# Shaping an antibody interface against a STAS/SEC14 domain protein

The target, a STAS/SEC14 domain-containing protein from Flavobacteriia: MINQLESKKENTLIYEFSEFITQYDIKKIEKDIEKVLKNRDKVNLMLYVHVEGENIASFVEEFRAGIKYWNKLNKIAYIGKKEKWARWVVIDNFFTKFKEKYFELDDIERAWKWLNE

The starting antibody Fv: VH: EVQLQESGPSLVKPSQTLSLTCSVTGDSVKDGSWSWIRKFPGNKLEYMGYINWEGKVHYHPSLKSRISITRDTSKNQHYLQLSSVTTEDTATYYCANGFADYWGEGTLVTVSA VL: DIVLTQSPATLSVTPGDSVSLSCRASQSVRKSLHWYQQKSHESPRLLIKYASTLESGIPSRFSGSGSGTDFTLSINSVETEDFGMYFCQQGFKRQATFGGGTKLEIK

Folding the sequences together gives this model.
């Protein structure tokens, strides 16, 4: 189930997922991206991902495969539990056109700093 | 649109260092990940390695002692250096972005005495 | 290394035929399997990303399916511009690997 969170930056959309990501979730995000693109060239995303283990890879892969706006996305911050994400999925811009980085839940201020660079 | 162009020598002698440049237009090298891929005679492709937007590298294990991928963000270029080449390094060399949806035209490098 | 085995090595067809190309991975790559086309004297071109997502600008006669270890690229009604080499690539591990390729040629 997707839950959109209030963002302090107009160019940054924030979502929270307690389960897997669906095509309906992706279409919602795309509609919200379209609204931001009316006044901006690029959109950042902050995604709170509460799944664990192998489901981390599934989440990231479904998001990457489904999202259409690769050239309009700038930075994607994945926010998750303290876990070795590199064990499950490679997040270093090799597999996408947009920048991706993961942060632990206690690293939110670093995530915002990175998104605003 | 992102465009990549390889440049460098087409002939290199064994034991020398192969040095190639990839010039990037339509995107900033500092903001992306950049890779080198080569195609051997017989249509075999090998992913040689990449440099990411933080400047961190990953290299093919078989090349680890001989390969260097670097970048110059002020010139908007990234580079391949492959030392101690042999005739087995003869291939067409491509630069690409990290996902490899944009490829350069490729450059044939022949290693021959 | 994850080995990708493509079959057949060569596929000879007449324009208008529909074909399927196979890529089998030595271990699961989940959906991180991508398909490239390379025509003579051209650079590779991405056709399909993440097993089934068609890249922008690629004709809809191309489609992909599969997950885990078994993947298929399908071309519905082959056109003369489709002849060339087809490669699969996995991006599941940091060390990406390519399949050996399938040559699609005119009969």
């Amino acid at each position: 189930m997707i839950n959109q969170l209030e963002s302090k930056k107009e160019n940054t959309l924030i979502y929270e997922f307690s389960e897997f990501i669906t095509q309906y979730d992706i279409k919602k995000i795309e509609k919200d991206i379209e609204k931001v693109l009316k006044n901006r060239d690029k959109v950042n995303l902050m995604l709170y991902v509460h799944v664990e283990g192998e489901n981390i890879a599934s989440f990231v892969e479904e998001f990457r495969a489904g999202i259409k706006y690769w050239n309009k996305l700038n930075k994607i911050a994945y926010i998750g539990k303290k876990e070795k994400w590199a064990r499950w999925v490679v997040i270093d811009n090799f597999f996408t056109k947009f920048k991706e980085k993961y942060f632990e839940l206690d690293d939110i201020e670093r995530a915002w700093k990175w998104l605003n660079e | 649109e992102v465009q990549l162009q390889e440049s460098g020598p087409s002939l290199v002698k064994p034991s020398q260092t192969l040095s190639l440049t990839c010039s990037v237009t339509g995107d900033s090298v500092k903001d992306g990940s950049w890779s080198w891929i080569r195609k051997f005679p017989g249509n075999k492709l090998e992913y040689m390695g990449y440099i990411n937007w933080e400047g961190k590298v990953h290299y093919h294990p078989s090349l680890k002692s001989r390969i260097s991928i670097t970048r110059d963000t002020s010139k908007n270029q990234h580079y391949l250096q492959l030392s101690s080449v042999t005739t087995e390094d003869t291939a067409t060399y491509y630069c690409a972005n990290g996902f490899a949806d944009y490829w350069g035209e490729g450059t044939l490098v022949t290693v021959s005495a | 290394d994850i080995v990708l085995t493509q079959s057949p090595a060569t596929l000879s067809v007449t324009p208008g035929d529909s074909v399927s190309l196979s890529c089998r991975a030595s271990q699961s790559v989940r959906k991180s399997l991508h398909w490239y086309q390379q025509k003579s004297h051209e650079s590779p071109r991405l056709l399909i990303k993440y097993a089934s997502t068609l890249e922008s600008g690629i004709p809809s006669r191309f489609s992909g399916s599969g997950s885990g270890t078994d993947f298929t690229l399908s071309i519905n009604s082959v056109e003369t511009e489709d002849f060339g080499m087809y490669f699969c690539q996995q991006g599941f591990k940091r060390q990406a690997t390519f399949g050996g390729g399938t040559k699609l040629e005119i009969k």

Numbering is sequential along each chain. Antibody residues are marked heavy or light, and unmarked residues belong to the target.

The site combines a loop bearing Asp92, Asn93, Phe94, Phe95 and Lys97 with a helical surface bearing Glu54, Glu61, Glu62, Arg64, Ala65 and Trp70. A neighbouring strand adds Lys99 and Lys101. Initially the light chain covers the helical surface, the heavy chain reaches the strand, and both meet the loop.

All structures and effects on binding here are computed predictions, not measurements.

## The loop and the acidic helix

Design 1, heavy S33D + heavy N52T + heavy E54K + light G91L, is predicted to be harmful. In the starting design, heavy Ser33 rests against Asn93 and heavy Glu54 forms a salt bridge with Lys101. A lysine facing Lys101 could turn attraction into repulsion, but the variant has no reliable pose, and no single edit can be blamed.

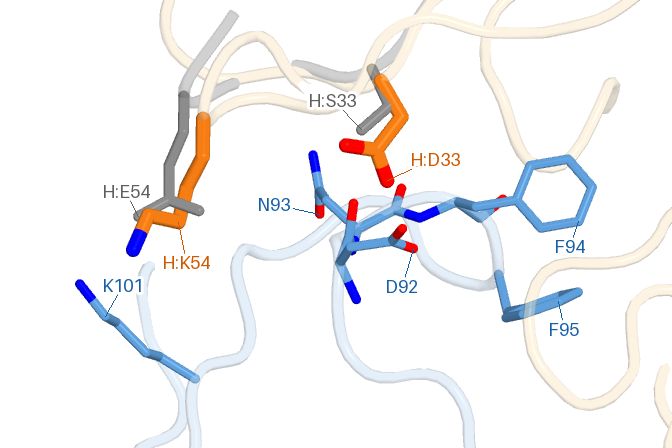
Heavy S33D and E54K are overlaid on the earlier pose near Asn93 and Lys101, with old side chains gray, new ones orange and target residues blue. These views use one predicted model apiece and draw its polar contacts as dashes; the text goes by what most predictions agree on, which may be fewer bonds.

Design 2, light S32R + G91S + F92V + Q95T, is predicted to be deleterious, so the start remains the running best. Light Ser32 originally hydrogen-bonds to Glu61. Arginine offers a complementary charge but may be too long for the space. With the new placement uncertain, this is conjecture.

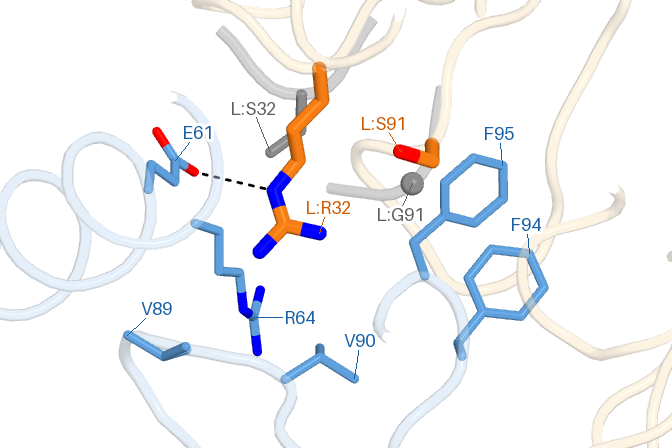
Light S32R and G91S appear with Glu61, Arg64, Phe94 and Phe95.

Design 3, heavy G98S + light K31R, is predicted to be helpful and becomes the running best. Light Arg31 keeps the salt bridge that lysine makes with Glu62. Where glycine only grazes Phe94, heavy Ser98 packs against it and hydrogen-bonds to the backbone of Asn93 and Phe94. Heavy Ser33 also gains a bond to Asn93. The new contacts suggest better anchoring of the loop, though either edit could contribute.

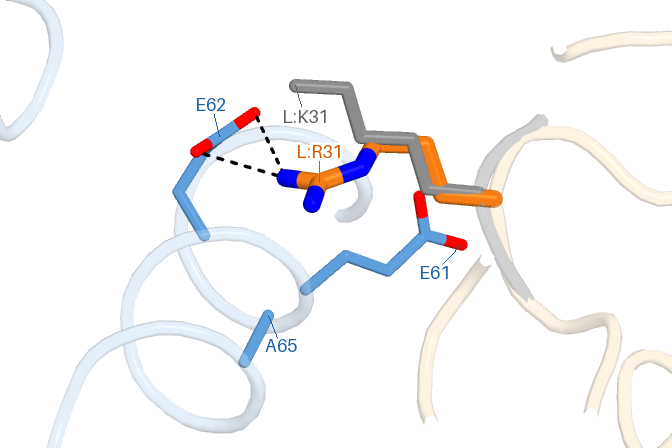
Light K31R is shown beside Glu61, Glu62 and Ala65.

Design 4 makes the single edit light S32Y, which is predicted to be beneficial and is carried forward. By now this CDR-L1 serine hardly reaches Glu61. Tyrosine lies against Glu61 and Phe95 and hydrogen-bonds to Arg64, while light Arg31 adds packing on Glu61. A ring with a polar tip seems to suit this gap between helix and loop, even though the hydrogen bonds just gained by the heavy chain disappear.

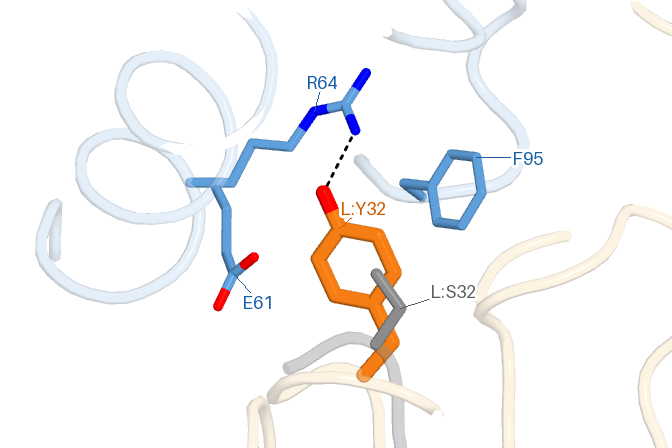
Light S32Y is shown with Glu61, Arg64 and Phe95.

## Charged and aromatic contacts across the site

For design 5, light R30L + Y50G, the predicted effect is strongly harmful. In the running best, light Arg30 pairs with Glu61 and hydrogen-bonds to Ser58. Light Tyr50 covers Arg64, Ala65 and Trp70 and bonds to the Phe95 backbone. No dependable pose emerges, but leucine cannot supply the charge, nor glycine the broad surface.

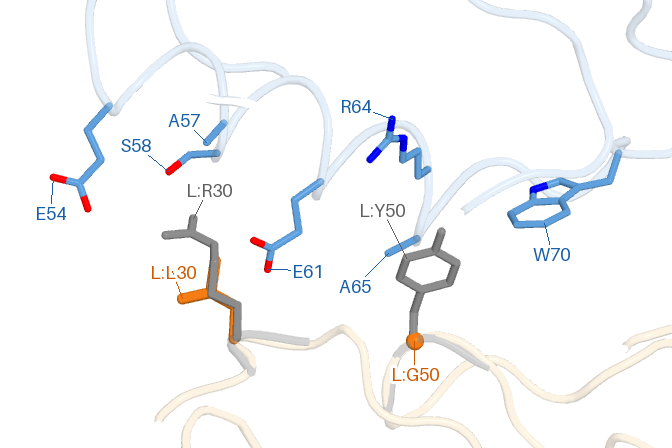
Light R30L and Y50G are laid onto the earlier pose near Ser58, Glu61, Arg64 and Trp70.

Design 6, heavy E54M + light G91K, is predicted to be severely deleterious. Both original residues make only marginal contact, heavy Glu54 with Lys101 and light Gly91 with Phe94 and Phe95. Burying a long, charged lysine beside two phenylalanines could be costly, although the modelled complex is too uncertain to show this.

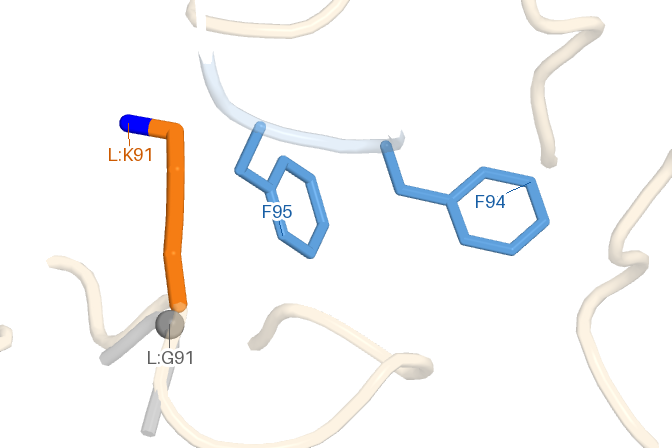
Light G91K is drawn beside Phe94 and Phe95.

Design 7 combines heavy Y50I + heavy N52R + light Y50T and is predicted to be very harmful, leaving design 4 as the running best. It removes heavy Tyr50, which contacts Asp92 and Phe94, along with the light-chain ring over the helix. Shorter, branched side chains may cover these surfaces poorly, but their contacts cannot be assigned with confidence.

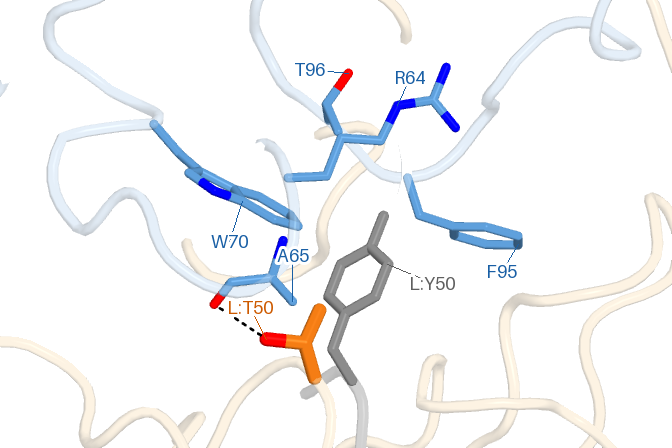
Light Y50T appears with Arg64, Ala65, Trp70 and Phe95.

## Around Phe94 and Phe95

Design 8, heavy G32Q + S98G + F99P, is predicted to be beneficial, and all three edits are kept. In CDR-H3, heavy Phe99 contacts Trp70 and Phe95; proline retains both and adds Thr96 and Lys97. Light Leu46 and light Tyr50 also close onto Phe95, suggesting that the compact ring lets the loop settle in. The restored heavy Gly98 and the new heavy Gln32 touch the target only lightly, and heavy Tyr102 loses its hydrogen bond to Lys97. The edits' separate shares are unknown.

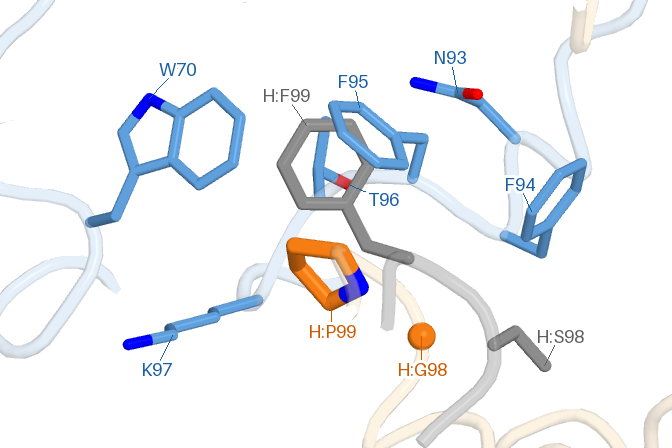
Heavy F99P and S98G are shown with Trp70 and the loop from Asn93 to Lys97.

Design 9, heavy H58Y + light S52N + light Q89L + light G91S, is predicted to be helpful and takes over as the running best. The clearest change is in CDR-L3, where light Ser91 packs against Phe94 and Phe95 and bonds through its backbone to Asn93; glycine merely brushes Phe94. The other edited residues make little or no contact. Elsewhere, light Thr53 loses its bond to the Ala65 backbone, and heavy Glu54 approaches the like-charged Asp92. Light G91S also occurs in design 2, a reminder that a group's outcome does not judge each member.

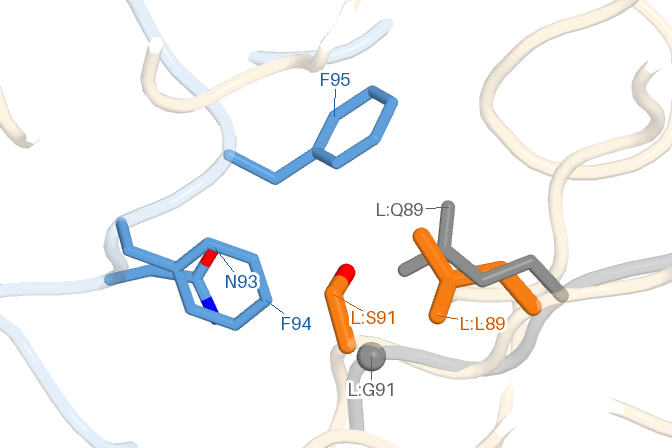
Light G91S and Q89L are drawn with Asn93, Phe94 and Phe95.

Design 10, heavy Y50S + light Y50F, is predicted to be neutral and is not adopted. Heavy Ser50 still meets Phe94. Light Phe50 still covers Arg64, Ala65 and Trp70, although the packing and hydrogen bond with Phe95 are gone. Read alongside designs 5 and 7, this suggests that the ring at light 50 matters more than its hydroxyl.

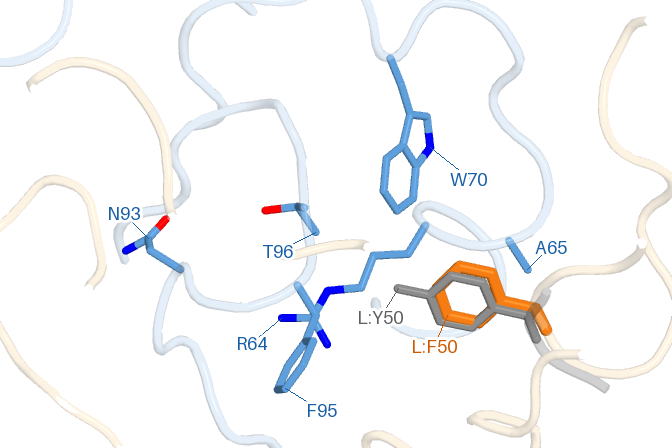
Light Y50F is shown with Arg64, Ala65, Trp70 and Phe95.

In design 11, heavy G98P alone is predicted to be strongly deleterious. Glycine skims both phenylalanines, whereas proline presses on Phe95. The pose shifts, heavy Ser33 and heavy Tyr47 lose Phe94, and heavy Gln32 loses Lys97. Proline's bulk or restricted backbone probably fits badly here, despite being accommodated one position along.

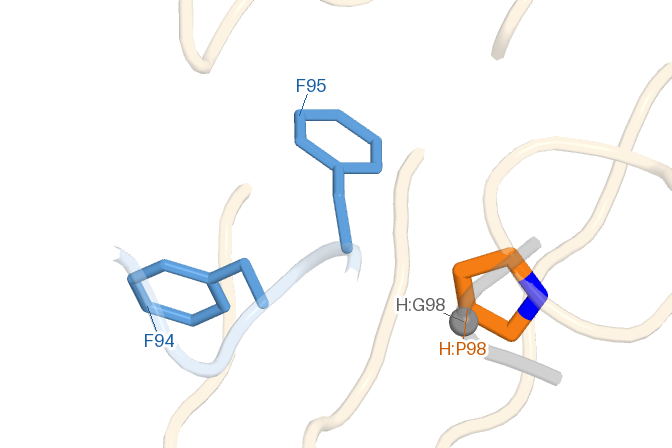
Heavy G98P appears beside Phe94 and Phe95.

Design 12, heavy G98K + light Y32E, is predicted to be highly harmful. With no trustworthy pose, chemistry offers two possible reasons. Lysine brings bulk and charge to where glycine borders the phenylalanines. Glutamate replaces the tyrosine spanning Glu61 and Arg64, and may be repelled by Glu61.

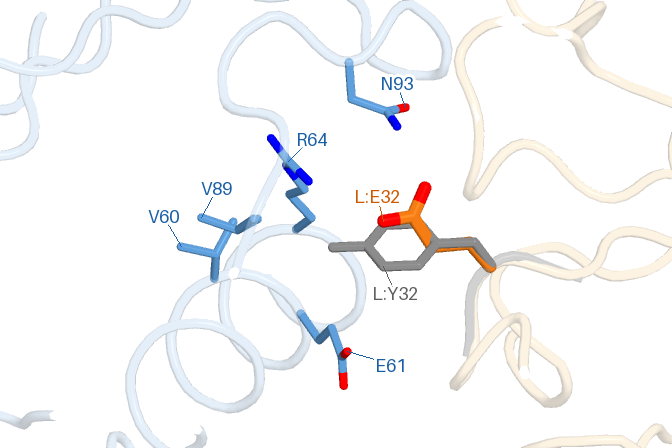
Light Y32E is overlaid on the earlier pose near Val60, Glu61 and Arg64.

Design 13, heavy G98T + light T53V + light L89Q, is predicted to be deleterious, so design 9 stays the running best. Light touches become fuller packing for heavy Thr98 on Phe94 and light Val53 on Ala65, while light 89 stays marginal. However, heavy Ser33 and heavy Tyr47 again lose Phe94, and heavy Asp31 loses packing on Lys99. The resemblance to design 11 points tentatively to crowding at heavy 98.

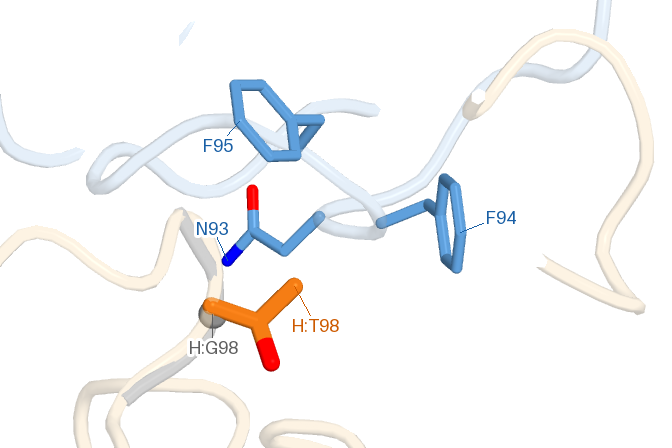
Heavy G98T is drawn with Asn93, Phe94 and Phe95.

## The light chain along the helix and loop

Design 14, light T53E + A96G, is predicted to be beneficial and becomes the running best. Light Glu53, like threonine, scarcely touches Ala65, and light Gly96 makes less contact with Phe94 than alanine does. The contacts do not explain this gain.

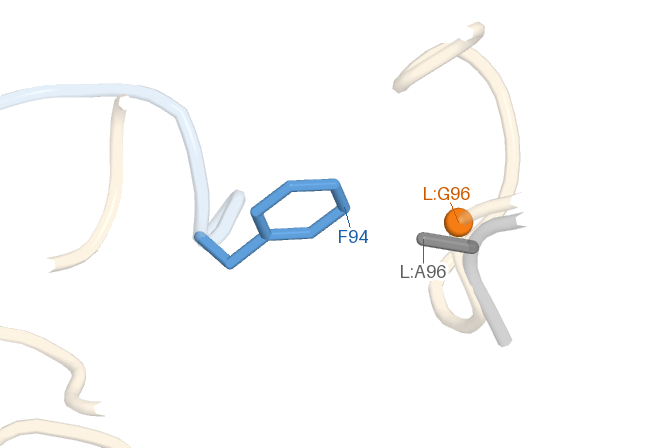
Light A96G is shown next to Phe94.

Design 15, light R31Y + Y32F, is predicted to be severely harmful. Light Arg31's contacts with Glu61 and its salt bridge to Glu62 give way to a tyrosine that just reaches Ala65. Light Phe32 lies against Arg64 and Ala65 but lacks the hydroxyl to bond with Arg64. Heavy-chain packing on Phe94, Thr96 and Lys97 also thins. Losing the charge, the hydroxyl or both may be responsible.

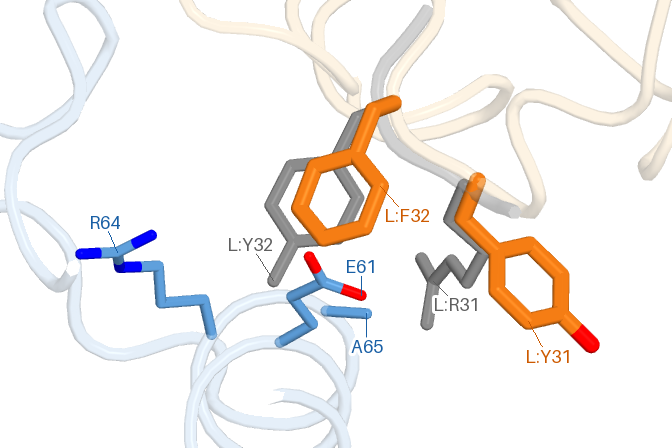
Light R31Y and Y32F appear with Glu61, Arg64 and Ala65, with the old binder laid onto the new pose.

## The whole interface

Design 14 is the overall best, with a confidently modelled interface and predicted binding far better than the start's. It carries heavy G32Q + H58Y + F99P and light K31R + S32Y + S52N + T53E + Q89L + G91S + A96G.

Its sequence: VH: EVQLQESGPSLVKPSQTLSLTCSVTGDSVKDQSWSWIRKFPGNKLEYMGYINWEGKVYYHPSLKSRISITRDTSKNQHYLQLSSVTTEDTATYYCANGPADYWGEGTLVTVSA VL: DIVLTQSPATLSVTPGDSVSLSCRASQSVRRYLHWYQQKSHESPRLLIKYANELESGIPSRFSGSGSGTDFTLSINSVETEDFGMYFCLQSFKRQGTFGGGTKLEIK

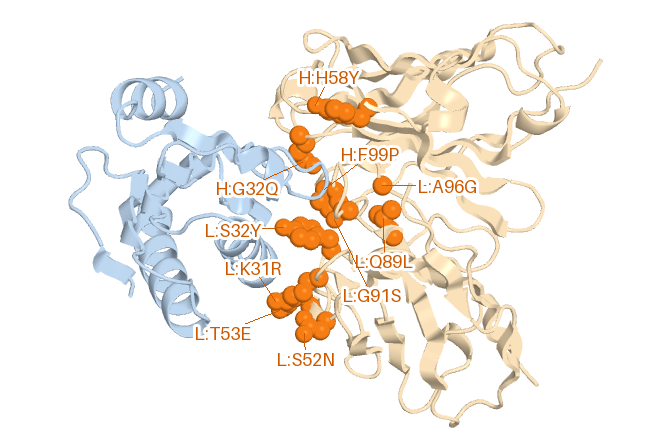
The final complex shows the target in pale blue and the binder in pale orange, with side chains that differ from the start as orange spheres.

The predictions favor a close enclosure of Phe94 and Phe95, with compact residues at its centre: glycine at heavy 98 beside proline at heavy 99, and serine at light 91. Heavy Tyr47 and light Leu46 add framework packing.

Along the helix, they favor arginines at light 30 and 31 facing the glutamates, an aromatic ring at light 50, and tyrosine at light 32, the only gain traced to a single edit. Around the edge, charges are complementary: heavy Asp31 meets Lys99, heavy Asp101 meets Lys97, and light Arg94 meets Asp92.

The predictions argue most directly against proline at heavy 98. On the weaker evidence of combined edits, they also discourage threonine or lysine there, long side chains at light 91, charge at light 32, and removing the arginines or aromatic rings that face the helix.